User: The target is an antitoxin Xre/MbcA/ParS-like toxin-binding domain-containing protein from Flavobacteriaceae.

Target sequence: MLEKFYKGDDSWEKFVSVFPKHSSLQCNVDYSQLYNNLNKNEDLSIVIYELLGAENSLKWINENSPALNGLRPVDCLEGNLLNRLKVMLMRF

Starting minibinder: SNDGKMTNREAKELFRELINILRAIRKFAKGKDRELEKELVSELMKSHSQYVKALEALEEDDEDKVVKFDVKKLLKIAKRIEKLYEKVVLAN

Predicted structure:
């Protein structure tokens, strides 16, 4: 199971730290929509936005993903499903 | 075409090769064609999702076992990569 490769929150936080955190993102309409769709998870939103860009992020979080066993990213926001999503993103 | 049958090991290697080609094409397109770069990022995430699923299957199953996922998806991704490569070459 992919989520077993999640090495804990310290590993995730180190990964997130390589991404820029600009306060101006909060004024961006596309980022704000992404943030709200991701249950206001800021670290997850920053990673997805920076990896995919505005348009691709909003589309992708609503698409079924084989890496998520056919679930959408918006359906993987808690528990082991969130750990699975994080592992997928860290491997990108 | 390797058409309908390959092992988990072979599928993993093919996905990895496809992803590396996409990464190379994206790197070349960066800063040159914004719309093409967006398309390449989208295709990279789709291919990455399939690769992560293939990697999980290898880690859970015999690597010599026949592929659990649709080989036609691999062929479609390869054909799409070919078209994207032609766009990058022709645009420059």

All structures and outcomes here are computed predictions, untested by experiment. What does E37Y/K53R do to the binder?

Expert: It is expected to help, and becomes the best design so far. E37 had no lasting contact, while Y37 grazes the target's E50 and L51. R53 still rests on target P66, losing the lysine's hydrogen bond to N69 but also its proximity to positively charged R84. Binder R23 gains hydrogen bonds to the backbone of target M90 and R91. Either edit could be responsible.

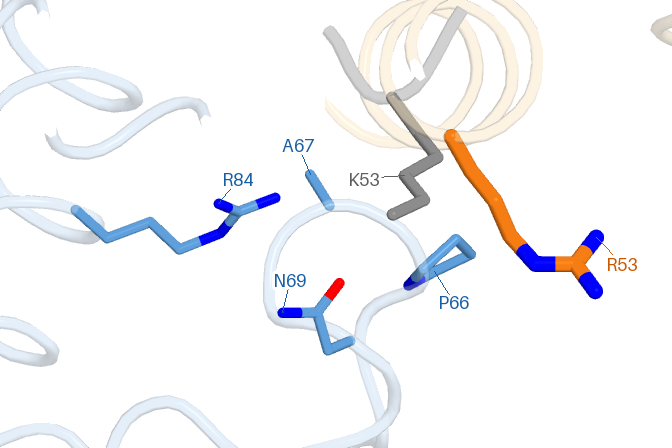
K53R beside target P66, N69 and R84, with the old side chain gray, the new one orange and target residues blue. Only one of the repeated predictions is pictured each time, with dashes for its possible hydrogen bonds; a bond that most other predictions lack is treated as absent in the text.

User: What about K38T/K46L on that design?

Expert: Predicted affinity is about the same, so neither edit is kept. T38 lies against target L51, L52 and G53, as the lysine did. L46 trades a salt bridge with E63 for a glancing touch on target P66.

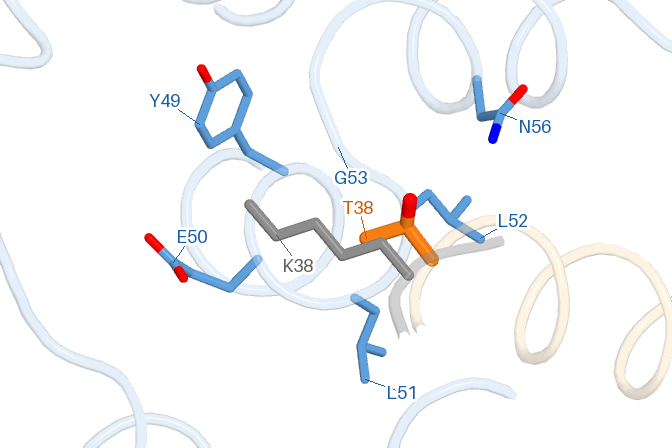
K38T near target L51, L52 and G53.

User: And R34A/V41F?

Expert: The model sees no real change, and both are left out. A34 loses the salt bridge to target E50. The binder shifts, with F41 meeting target L52 and N56 where valine met L51.

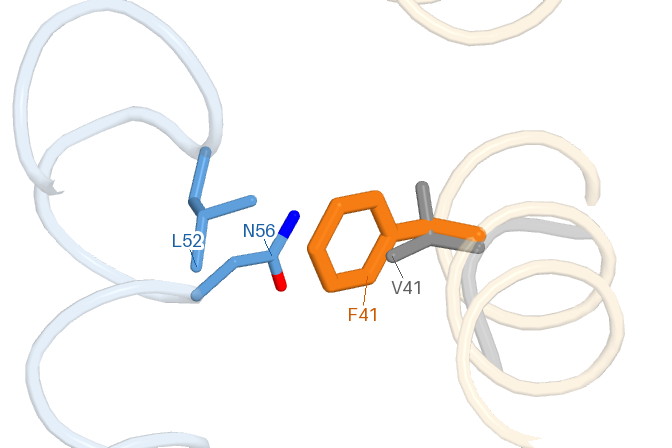
V41F near target L52 and N56, with the old binder laid onto the new pose.

User: How does R26Y/S49Y fare?

Expert: It is much less likely to bind, by the model. Binder R26 touched target F19 and hydrogen-bonded to the F92 backbone; tyrosine does neither. At binder position 49, hydrogen bonds to target S65 and the A67 backbone give way to a ring against W60 and P66. The pose moves, perhaps because this pocket suits a small polar residue.

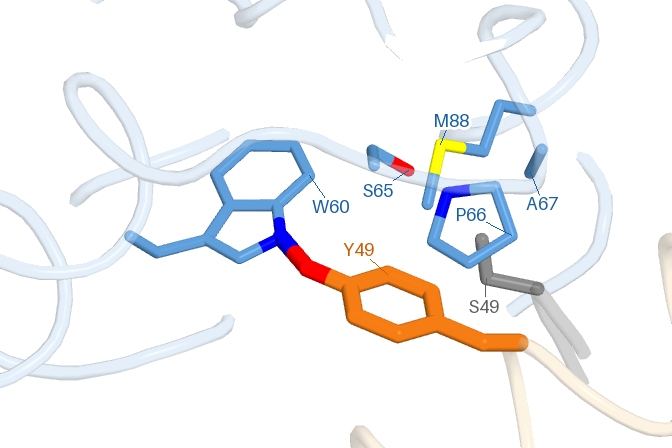
S49Y among target W60, S65, P66 and A67.

User: What happens with L44F/E60Q?

Expert: Predicted affinity is lower. F44 touches target F92 as leucine did, but binder I19 loses its hold there, possibly crowded out by the ring. Binder position 60 has no lasting contact either way.

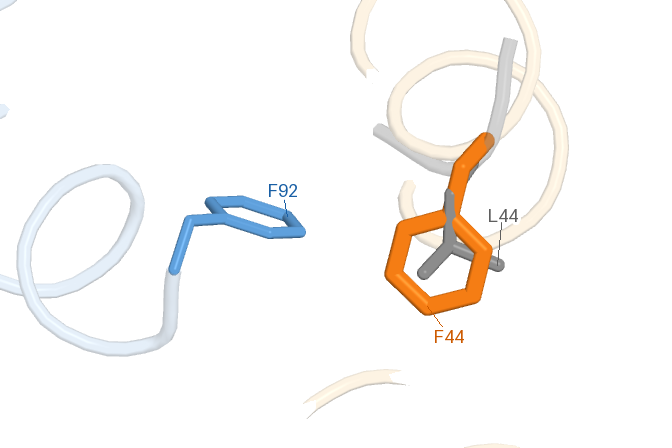
L44F beside target F92.

User: And R34L/R53M?

Expert: This mutant is expected to hurt badly. L34 drops the salt bridge to target E50, while M53 stays on P66. That bridge also disappeared in R34A/V41F without a net cost, so the contacts don't readily explain the decline.

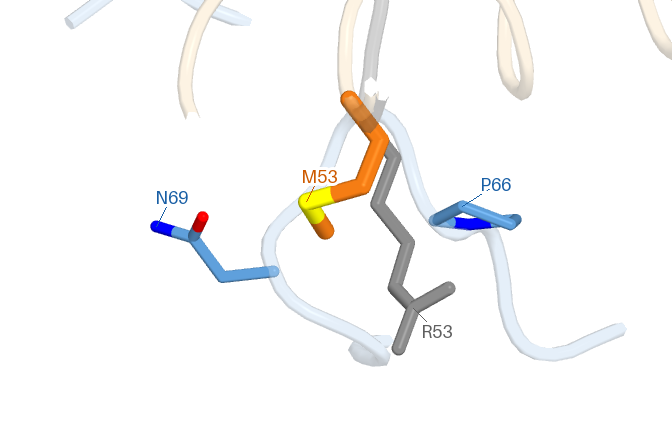
R53M near target P66 and N69.

User: What does K12H/E39K do?

Expert: Predicted affinity is much higher, making this the best design so far. K12 had no lasting contact, but H12 lies against target R91 and F92 and hydrogen-bonds to the backbone of M90 and F92. K39 loses the glutamate's faint touch on target N56.

The binder repositions: its N8, F15 and R16 engage the target's last two residues, while its R23 lets go of them. Histidine's compact, polar ring plausibly suits this exposed chain end, though neither edit appears alone.

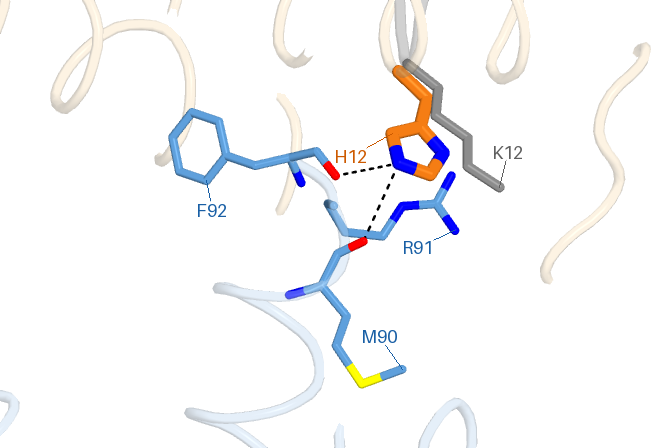
K12H at target M90, R91 and F92, with the old binder laid onto the new pose.

User: Building on that, what about I19F/E60H?

Expert: By the model, binding becomes far less likely. Binder I19 spanned target L51 and F92; phenylalanine meets R91 and F92 instead. The pose shifts, and binder N8 and H12 lose their contacts with R91, suggesting the ring displaces the first helix. H60 loses only a faint touch on target F5.

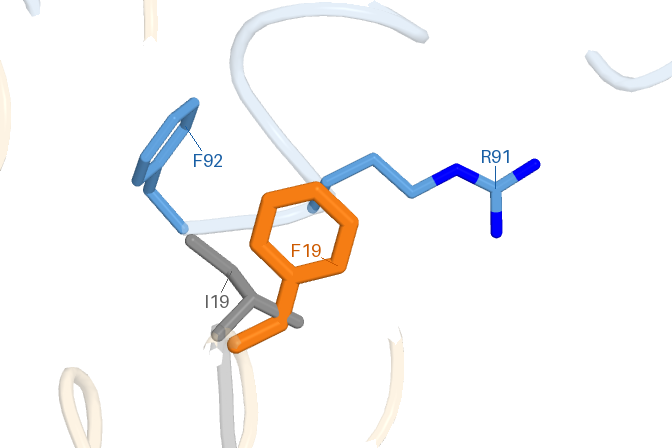
I19F near target R91 and F92, with the old binder laid onto the new pose.

User: And K38L/E60R?

Expert: Predicted affinity falls sharply. Binder K38 lay against target E55, with a backbone hydrogen bond to N56, and E60 only brushed F5. The model cannot place this mutant reliably, so its new contacts are unknown.

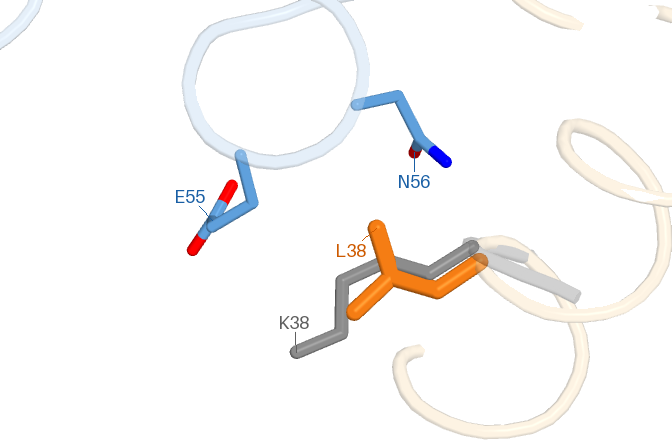
K38L near target E55 and N56, with the mutant laid onto the earlier pose.

User: How about H12D/L55E?

Expert: That is expected to hurt. D12 forms a salt bridge with target R91 but gives up histidine's packing and backbone hydrogen bonds. Binder L55 covered target F5 and R91; glutamate only grazes R91. Complementary charge apparently cannot replace that close fit.

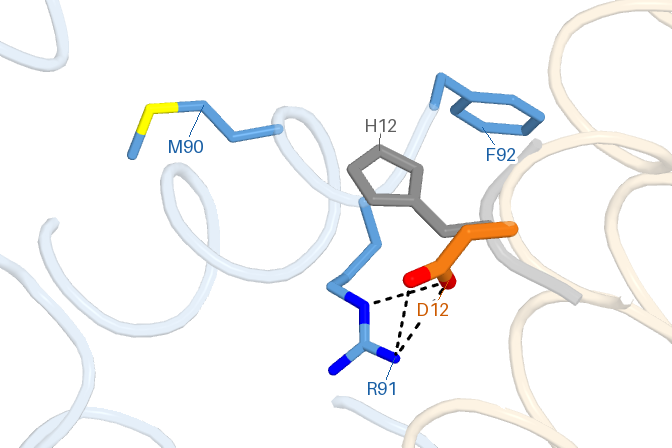
H12D beside target M90, R91 and F92.

User: What comes of R53K/L74F?

Expert: It is about as likely to bind, by the model, and is not adopted. K53 keeps target P66, regains the hydrogen bond to N69 and again approaches R84. Binder position 74 stays off the interface. Arginine at 53 therefore seems dispensable here.

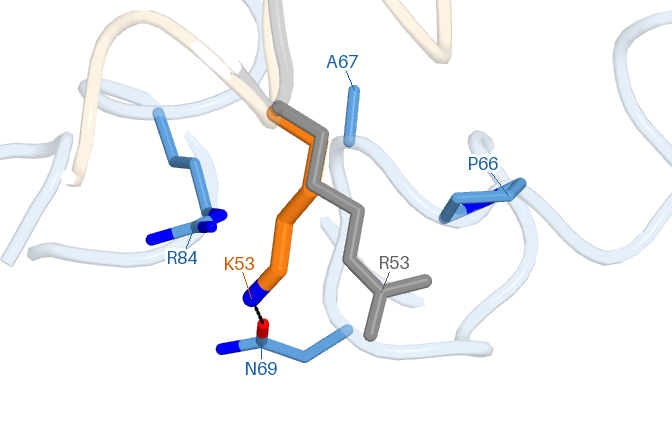
R53K near target P66, N69 and R84.

User: And R16M/D61M?

Expert: Predicted affinity holds level, so the design stays as it is. M16 remains on target F92 without arginine's hydrogen bond to its backbone. M61 rests on target F5 and R91, losing aspartate's salt bridge. Binder E63 now pairs with R91, which may compensate.

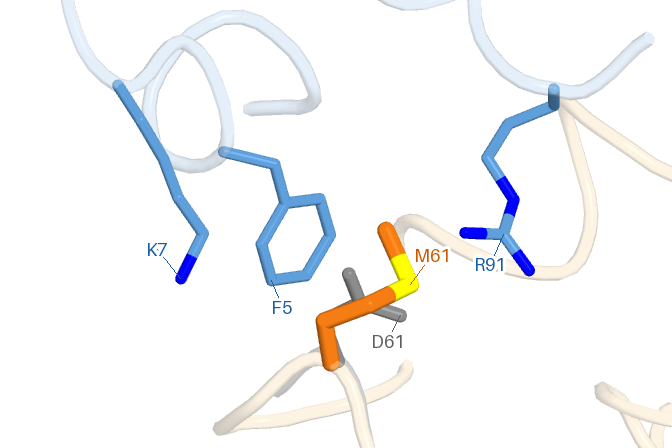
D61M near target F5, K7 and R91.

User: What about F15Y/V41Y?

Expert: It is expected to hurt greatly. Binder F15 sat against target F92, and V41 against L52 and N56. No dependable pose emerges. Burying a hydroxyl at either largely hydrophobic site could be costly, but that is a guess.

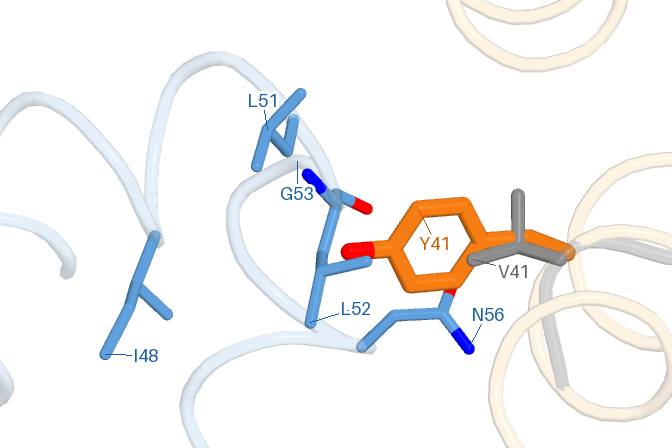
V41Y near target L52 and N56, with the mutant laid onto the earlier pose.

User: And Y51H/L55Y?

Expert: It is expected to make little difference and is not carried forward. H51 both touches and hydrogen-bonds to target R91, as tyrosine did. Y55 keeps leucine's contacts with target F5 and R91 and adds L2, so this site seems to have room for a ring.

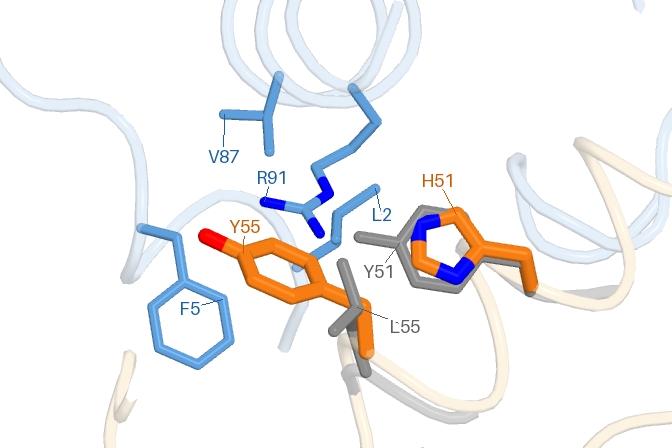
L55Y and Y51H near target L2, F5 and R91.

User: What does R26Y/D61E do?

Expert: The model rates it much less likely to bind and finds no trustworthy pose. Binder R26 hydrogen-bonded to the target's E50 backbone and touched G53, while D61 met F5 and paired with R91. Both mutants containing R26Y fare badly, which casts suspicion on it without isolating it.

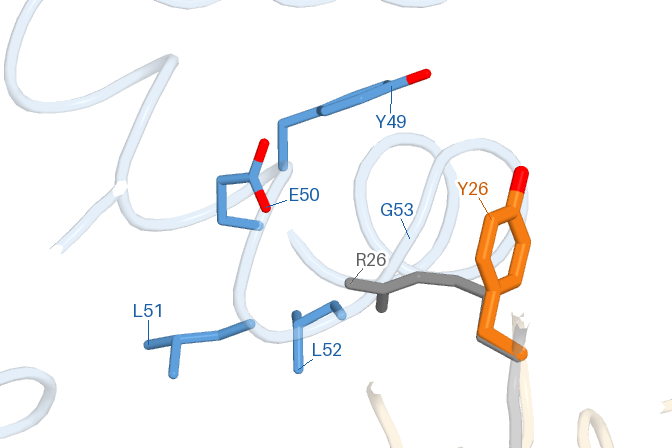
R26Y near target E50 and G53, with the mutant laid onto the earlier pose.

User: And I19P/V41D?

Expert: Predicted affinity goes down. P19 still touches target L51 and F92, but proline tends to distort helices, and binder H12 loses its packing on F92. D41 gains a hydrogen bond to target N56 while putting a charge against hydrophobic L52. Either could account for the loss.

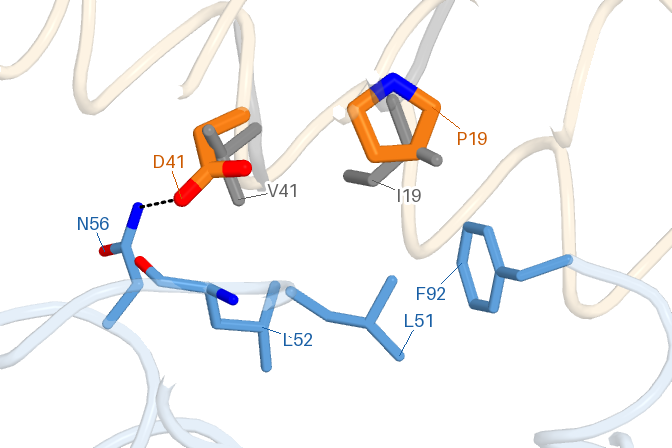
I19P and V41D near target L51, L52, N56 and F92.

User: Which design is best overall?

Expert: The one carrying K12H/E37Y/E39K/K53R. Its predicted affinity is much higher than the starting design's, and its interface is modelled with confidence.

Final sequence: SNDGKMTNREAHELFRELINILRAIRKFAKGKDRELYKKLVSELMKSHSQYVRALEALEEDDEDKVVKFDVKKLLKIAKRIEKLYEKVVLAN

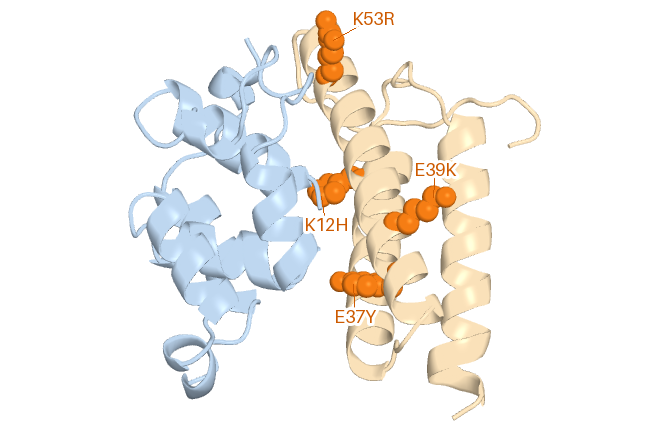
The final complex, target pale blue and binder pale orange, with changed side chains as orange spheres.

User: What does this target want from a binder?

Expert: The predictions favor enclosing the target's R91 and F92. Binder H12 and H48 combine ring packing with hydrogen bonds to the backbone there, supported by N8, R16 and tyrosine or histidine at 51. Hydrophobic F15, I19, V41 and M45 cover the target's patch of L51, L52, W60 and F92.

Around that core, the predictions favor binder R23 and R26 by target E50, a small polar S49 by target S65 and A67, arginine or lysine at 53 over target P66, and leucine or tyrosine at 55 against target F5.

Because the edits come in pairs, the cautions are tentative. Avoid acids at binder positions 12, 41 and 55, phenylalanine at 19 or 44, proline at 19, and tyrosine at 15, 26, 41 or 49. Keep binder E60 too: it makes little contact, yet every mutant replacing it has lower predicted affinity.